# Side-chain replacements in an antibody against a DUF1653 protein

The target is a DUF1653 domain-containing protein, with this sequence: MIKIGKYQHFKGNYYEVLYLAKHSETEELLVVYRCEKDGSIWVRPFEMFFQKVMHNGELKDRFKYIS

The starting binder is an antibody Fv: VH: EVQLVESGGGLIQPGGSLRLSCAASGLTVSSHDMHWVRQAPGKGLEWVSVLYENGITYYADSVKGRFTISRNNSKNTLYLQMNSLRAEDTAIYYCAREGHFGLASWGQGTLVTVSS VL: DIQMTQSPSSVSASVGDRVTITCRASQGIDNDLAWYQQKPGKAPQLLIYANKFLQSGVPPRFSGSGSGTDFTLTITSLQPEDFASYYCQQSFDVTAWTFGGGTKVEIK

The two are predicted to dock like this:
Amino acid sequence: MIKIGKYQHFKGNYYEVLYLAKHSETEELLVVYRCEKDGSIWVRPFEMFFQKVMHNGELKDRFKYIS
Amino acid sequence: EVQLVESGGGLIQPGGSLRLSCAASGLTVSSHDMHWVRQAPGKGLEWVSVLYENGITYYADSVKGRFTISRNNSKNTLYLQMNSLRAEDTAIYYCAREGHFGLASWGQGTLVTVSS
Amino acid sequence: DIQMTQSPSSVSASVGDRVTITCRASQGIDNDLAWYQQKPGKAPQLLIYANKFLQSGVPPRFSGSGSGTDFTLTITSLQPEDFASYYCQQSFDVTAWTFGGGTKVEIK
């Protein structure tokens, strides 16, 4: 269902998806990912991670799986 | 504690130029997507510009070609260079940090008045 | 640009009232909507991000609902500190963010 590994953000930066997690109180699915540039760890809702966004009039993946 | 402190506002004639500064503490400007938002007296909020952490910039149509967003990483400071100022540019200008989900941190603003 | 139409422009209410504010986008924006509160003379503060998530420190009487083009901010049991202006904002177009026109919540 979800591919763990390297993704490219629409602005060009690279991230590594590490885990899927559940919020303990709401049970919402969250994506845990690492910024390759500085090693920082981030979390965001699953639906937002895998959505498309509008960029210069085109729909693009917010994060596109690379490997 | 994150703080953003704007400065450089003032009174200027139409056609003039000003550079606004936003000094940051508690965050590294170059590691975040940084925005300018303005608010004309008695009016609503208007998005002005973004500087993405990777250096890419975008501008509202109303300021494109006249305003330039930039940063100085060694001073941890965001800038807005405003050229060819018009009366409709009169506003409080806020700098803000994007937290991936919206503008999570704001400065208190600096007033720019463009009047002859 | 994506137009954000906010209504009403103002509402008079009493402490304890339920207040609803609507925001309509000119095209679908998924859930890429934020709500901000601004008190007179102060900078705006983020209330709700991604339509439904409360920013840290925001009390649970605030909630966001809707999706796509039609969104609602609800304040249950209005408190004295909630008299302020409220703005919606879309981040779906990552090259051109836009705000709604604002709603002023006033004491009745």

Binder residues are marked HC (heavy chain) or LC (light chain), and unmarked residues belong to the target. Numbering is sequential along each chain. The HC loops face K11 and the W42–M48 segment, while the LC loops run along Q51–N56 and reach E28 and R62.

Every structure, gain, loss and neutral effect described here is a computed estimate, not a measurement. Each variant is built on, and compared with, the best design so far, called the template.

## HC H100F

HC H100, in CDR-H3, lies against W42 and R44 and hydrogen-bonds to R44. Phenylalanine is predicted to be deleterious. No reliable pose emerges, so any explanation is tentative, but a larger, nonpolar ring may fit poorly here.

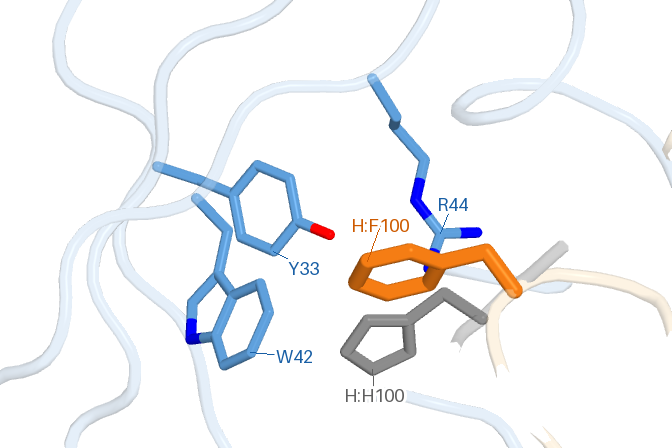
HC H100F beside Y33, W42 and R44, with the old side chain gray, the new one orange and target residues blue. The close-ups each come from a single predicted structure, whose polar contacts are dashed; the discussion ignores those that don't recur across predictions.

## HC Y52W

HC Y52, in CDR-H2, rests on K11. With tryptophan, predicted affinity increases, and this variant becomes the template. The indole covers F10 as well as K11, probably burying more nonpolar surface. HC E98 also gains a salt bridge to K11.

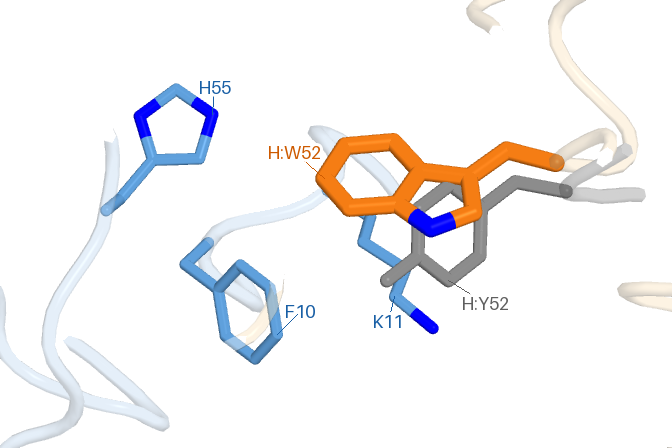
HC Y52W with F10, K11 and H55.

## LC F53V

LC F53, in CDR-L2, packs against E28 and P45. Valine is predicted to be tolerated, and the template stands. It only grazes P45, suggesting that the ring's contacts contribute little.

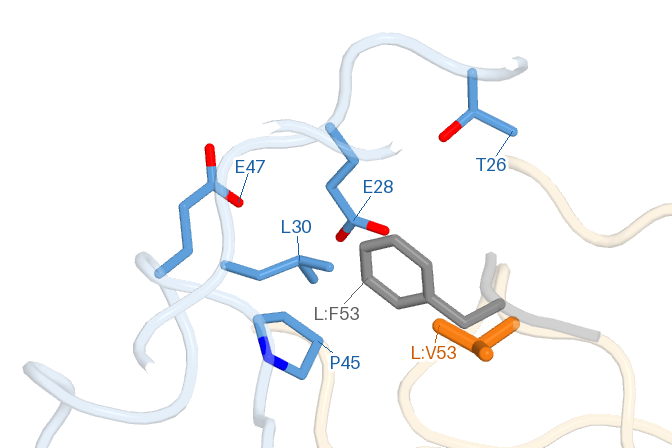
LC F53V near E28, P45 and E47.

## HC H100I

In the current template, HC H100 contacts only W42. Isoleucine is predicted to be neutral and is not adopted. It keeps that contact, which apparently needs no aromatic ring.

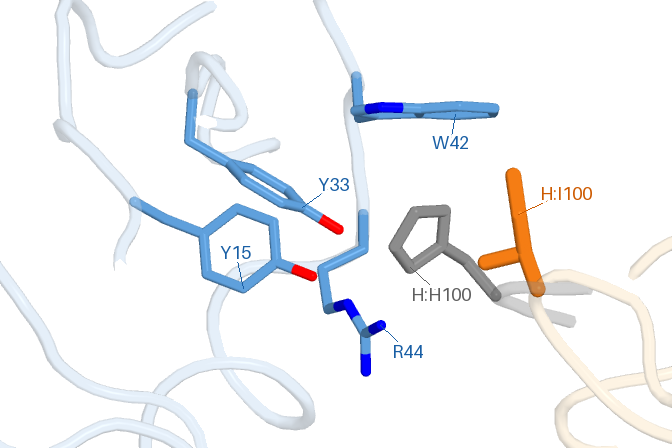
HC H100I with Y33, W42 and R44.

## LC T95D

LC T95, in CDR-L3, leans on H55. Aspartate brings a predicted gain and is carried forward. It retains the packing and adds hydrogen bonds to H55 and the N56 backbone, the likely source of the benefit. Nearby, HC W52 now reaches H55, and HC Y58 shifts its hydrogen bond from H55 to N56.

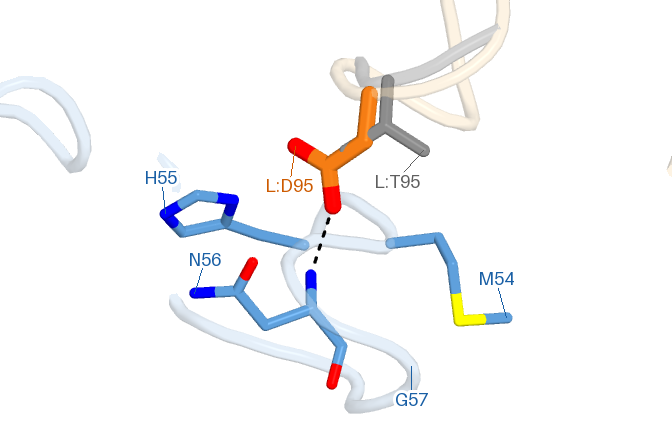
LC T95D beside H55 and N56.

## LC D32N

LC D32, in CDR-L1, hydrogen-bonds to Q51 and forms a salt bridge with R62. The calculation favors asparagine, which joins the template. The amide bonds to Q51, R62 and the K52 backbone, and packs on Q51. LC D30 trades Q51 for the K52 backbone, and LC N31 gains bonds to Q51 and the E47 backbone.

Unlike a carboxylate, an amide can both donate and accept hydrogen bonds. The wider network seems to outweigh the lost salt bridge and two lost HC contacts with K11.

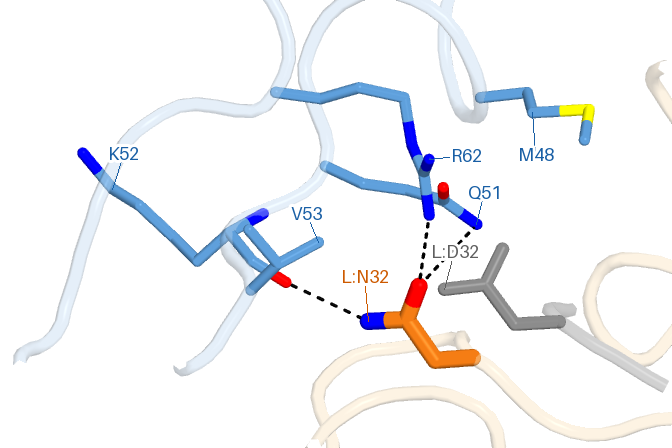
LC D32N among Q51, K52 and R62.

## HC E53D + HC H100P

HC E53 has no persistent target contact by this stage, and HC H100 rests on W42. The pair is predicted to be beneficial, and both replacements are kept. HC D53 forms a salt bridge with K11, while HC P100 only brushes W42, R44 and M48. The shorter acid may be better placed, or proline may stiffen CDR-H3; their contributions cannot be separated.

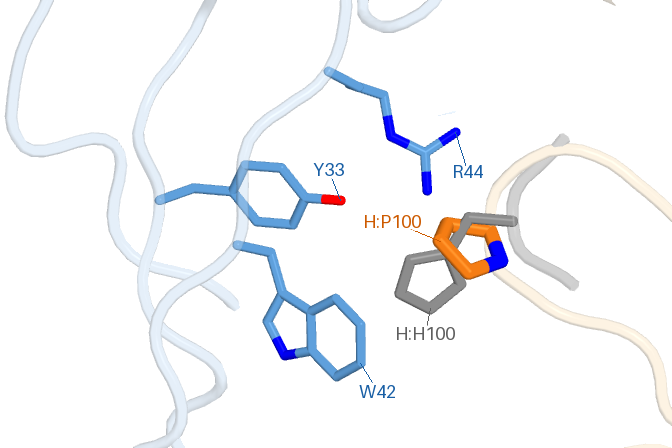
HC H100P near Y33, W42 and R44.

## LC N32Q + LC D95L

LC N32 bonds to Q51, R62 and the K52 backbone, and LC D95 to H55 and the N56 backbone. Predicted affinity decreases sharply. LC Q32 keeps the K52 and R62 bonds but loses the one to Q51, and the backbone bonds of LC D30 and LC N31 disappear. LC L95 touches H55 and N56, but its side chain cannot hydrogen-bond. Either replacement, or both, could be responsible.

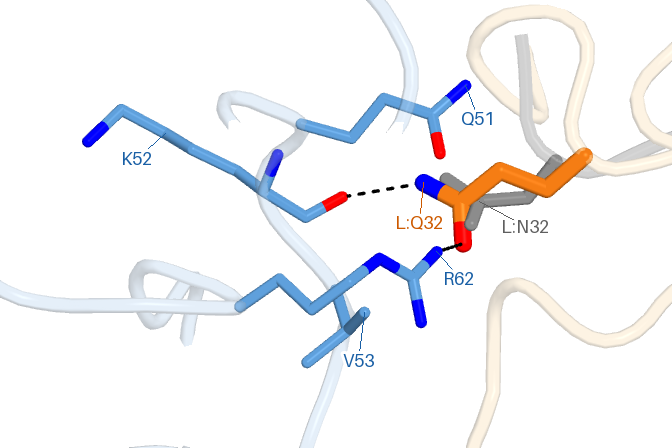
LC N32Q with Q51, K52 and R62.

## LC D95Q

LC D95 packs on H55 and bonds to it and to the N56 backbone. The calculation finds little difference with glutamine, so aspartate stays. LC Q95 keeps the packing and the backbone bond, and exchanges the H55 bond for another to N56. Hydrogen bonding, more than negative charge, appears to matter here.

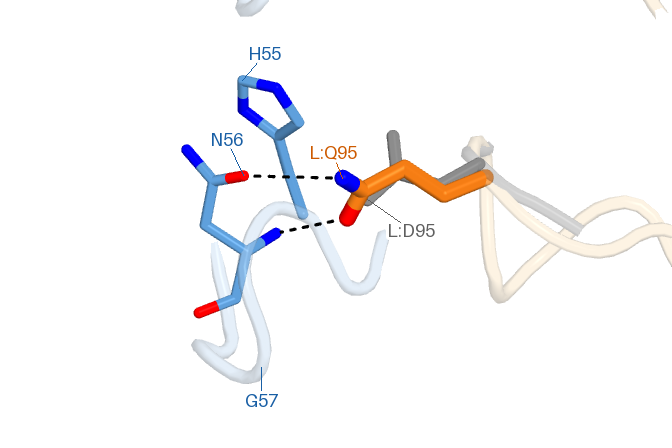
LC D95Q beside H55 and N56.

## LC A50L

LC A50, in CDR-L2, sits against M48. Leucine is predicted to be severely damaging. It reaches E47 as well as M48, but HC F101 loses M48, and LC D30 and LC N31 lose their backbone bonds. The extra bulk probably pushes neighboring loops off the target.

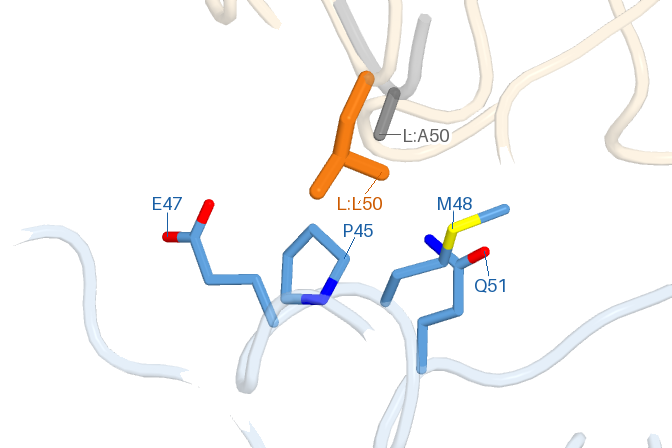
LC A50L next to E47, M48 and Q51.

## HC P100H + LC D30S

HC P100 lightly touches W42, R44 and M48, and LC D30 bonds to the K52 backbone. Together the replacements give a predicted loss. The restored histidine packs on W42 and R44 and bonds to Y33 and R44. However, LC S30 makes no lasting contact, and LC N31 loses its E47 backbone bond. The thinner CDR-L1 network is a plausible cause, though neither replacement is isolated.

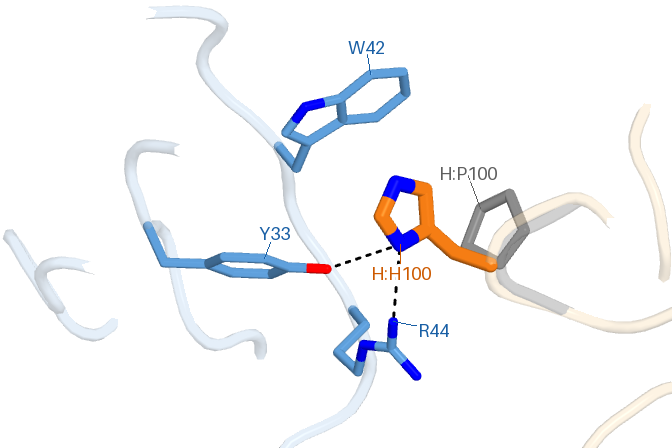
HC P100H with Y33, W42 and R44.

## HC P100W

HC P100 makes only glancing contact with W42, R44 and M48. Tryptophan is disfavored by the calculation. It spreads across V43, R44, P45 and M48, so the contacts alone do not explain the loss. As with phenylalanine, a large ring may be hard for this loop to accommodate.

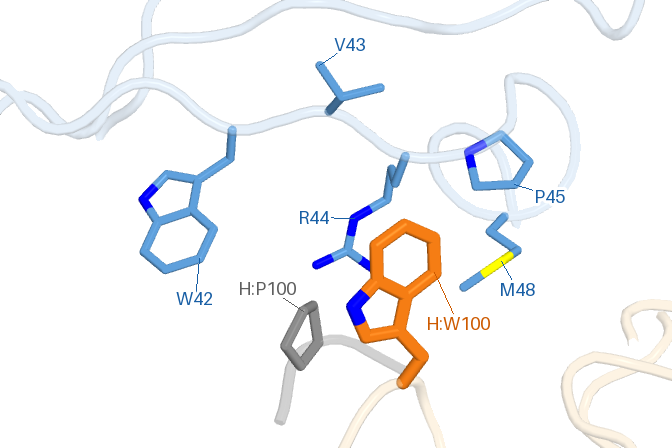
HC P100W along the W42–M48 segment.

## LC F53L + LC D95L

LC F53 now touches E28, P45 and E47, while LC D95 bonds to H55 and the N56 backbone. The result is a large predicted loss. LC L53 retains E28 and P45 but not E47, and the salt bridge from LC K52 to E47 is lost. LC L95 again packs without hydrogen bonds. It is the likelier cause, since it appears in two sharply disfavored pairs and valine was tolerated at LC 53, but it is never tested alone.

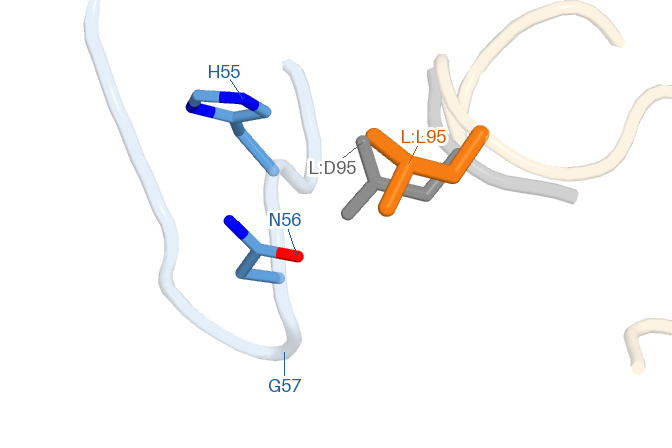
LC D95L beside H55 and N56.

## LC N32D

LC N32 links Q51, R62 and the K52 backbone. On returning to aspartate, predicted affinity decreases. The R62 salt bridge reappears, but the K52 backbone bond goes, along with hydrogen bonds from LC D30 and LC N31. This supports the inference that the network is worth more than the charge pair.

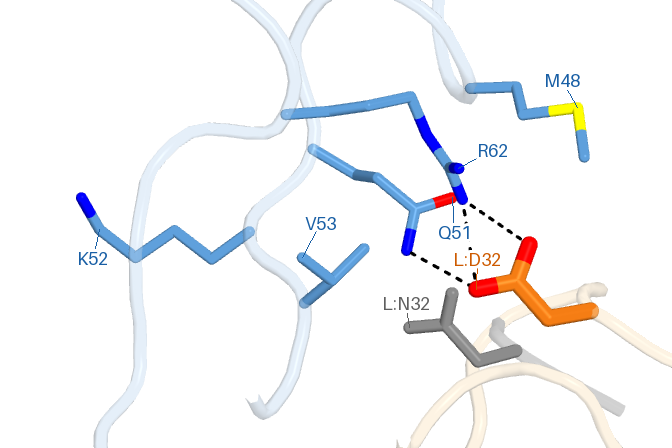
LC N32D among Q51, K52 and R62.

## LC A96K

LC A96, in CDR-L3, has no stable contact with the target. Lysine is predicted to be neutral, and the template is unchanged. It finds no partner either, which probably explains the lack of effect.

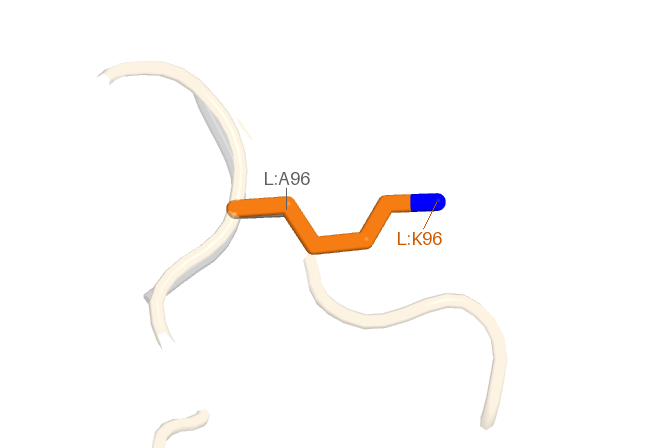
LC A96K, with no target residue close enough to be drawn.

## LC F92E

LC F92, in CDR-L3, packs on K52, V53, M54 and L59, and its backbone bonds to that of M54. Glutamate is predicted to be strongly deleterious. The backbone bond survives, but the packing vanishes and CDR-L1 loses contacts. A carboxylate is presumably a poor cover for this largely nonpolar patch.

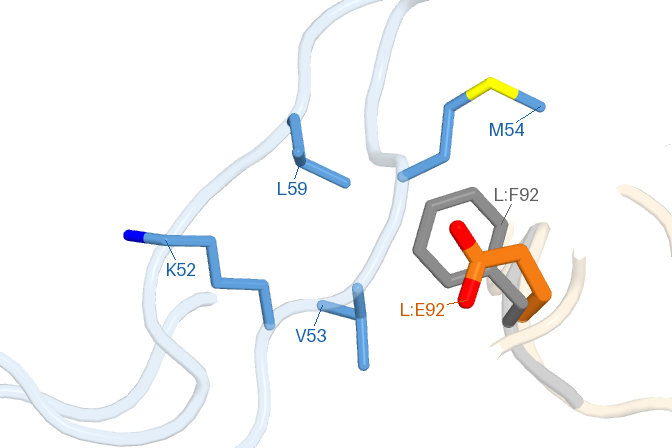
LC F92E facing K52, V53, M54 and L59.

## LC N32L

LC N32 hydrogen-bonds to Q51, R62 and the K52 backbone. The calculation heavily disfavors leucine. It packs on M48 and Q51, but all of those bonds are gone, as are the backbone bonds of LC D30 and LC N31. Similar size evidently cannot substitute for the amide's polarity.

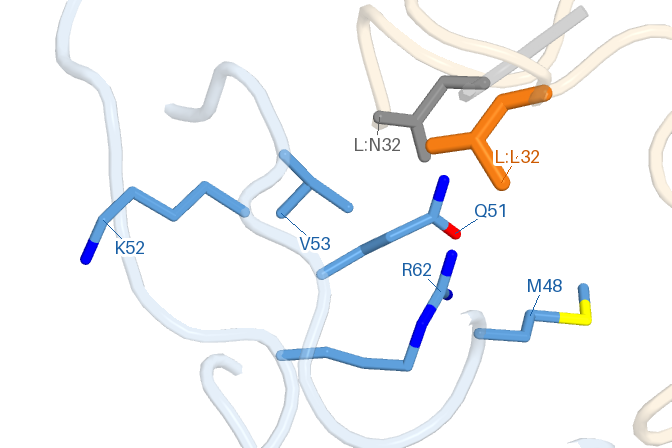
LC N32L with M48, Q51, K52 and R62.

## The resulting design

The best design carries HC Y52W + HC E53D + HC H100P + LC D32N + LC T95D. Its interface is modelled with confidence, and its predicted affinity is far above that of the starting Fv.

Its sequence is: VH: EVQLVESGGGLIQPGGSLRLSCAASGLTVSSHDMHWVRQAPGKGLEWVSVLWDNGITYYADSVKGRFTISRNNSKNTLYLQMNSLRAEDTAIYYCAREGPFGLASWGQGTLVTVSS VL: DIQMTQSPSSVSASVGDRVTITCRASQGIDNNLAWYQQKPGKAPQLLIYANKFLQSGVPPRFSGSGSGTDFTLTITSLQPEDFASYYCQQSFDVDAWTFGGGTKVEIK

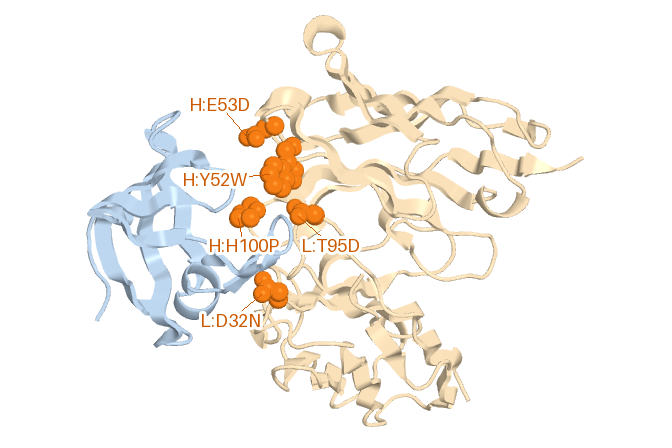
The final complex, with the target pale blue, the binder pale orange and the replaced side chains as orange spheres.

## What the target wants from a binder

The predictions favor nonpolar cover in two places: tryptophan at HC 52 over F10, K11 and H55, and phenylalanine at LC 92 over V53, M54 and L59. Aspartates at HC 33 and HC 53 pair with K11, and the backbones of LC 92 and LC 94 bond to M54.

Around Q51, K52 and R62, they favor asparagine at LC 32, in a hydrogen-bond network with LC D30 and LC N31. Beside H55 and N56, aspartate or glutamine suits LC 95. Alanine at LC 50 appears to leave room for HC F101 on M48. HC 100 takes proline or isoleucine, while LC 53 and LC 96 show some latitude.

The predictions argue against large aromatic rings at HC 100, added bulk at LC 50, an acid at LC 32 or LC 92, and leucine at LC 32 and probably LC 95. On this surface, an added contact tends not to pay when it displaces those of neighboring residues.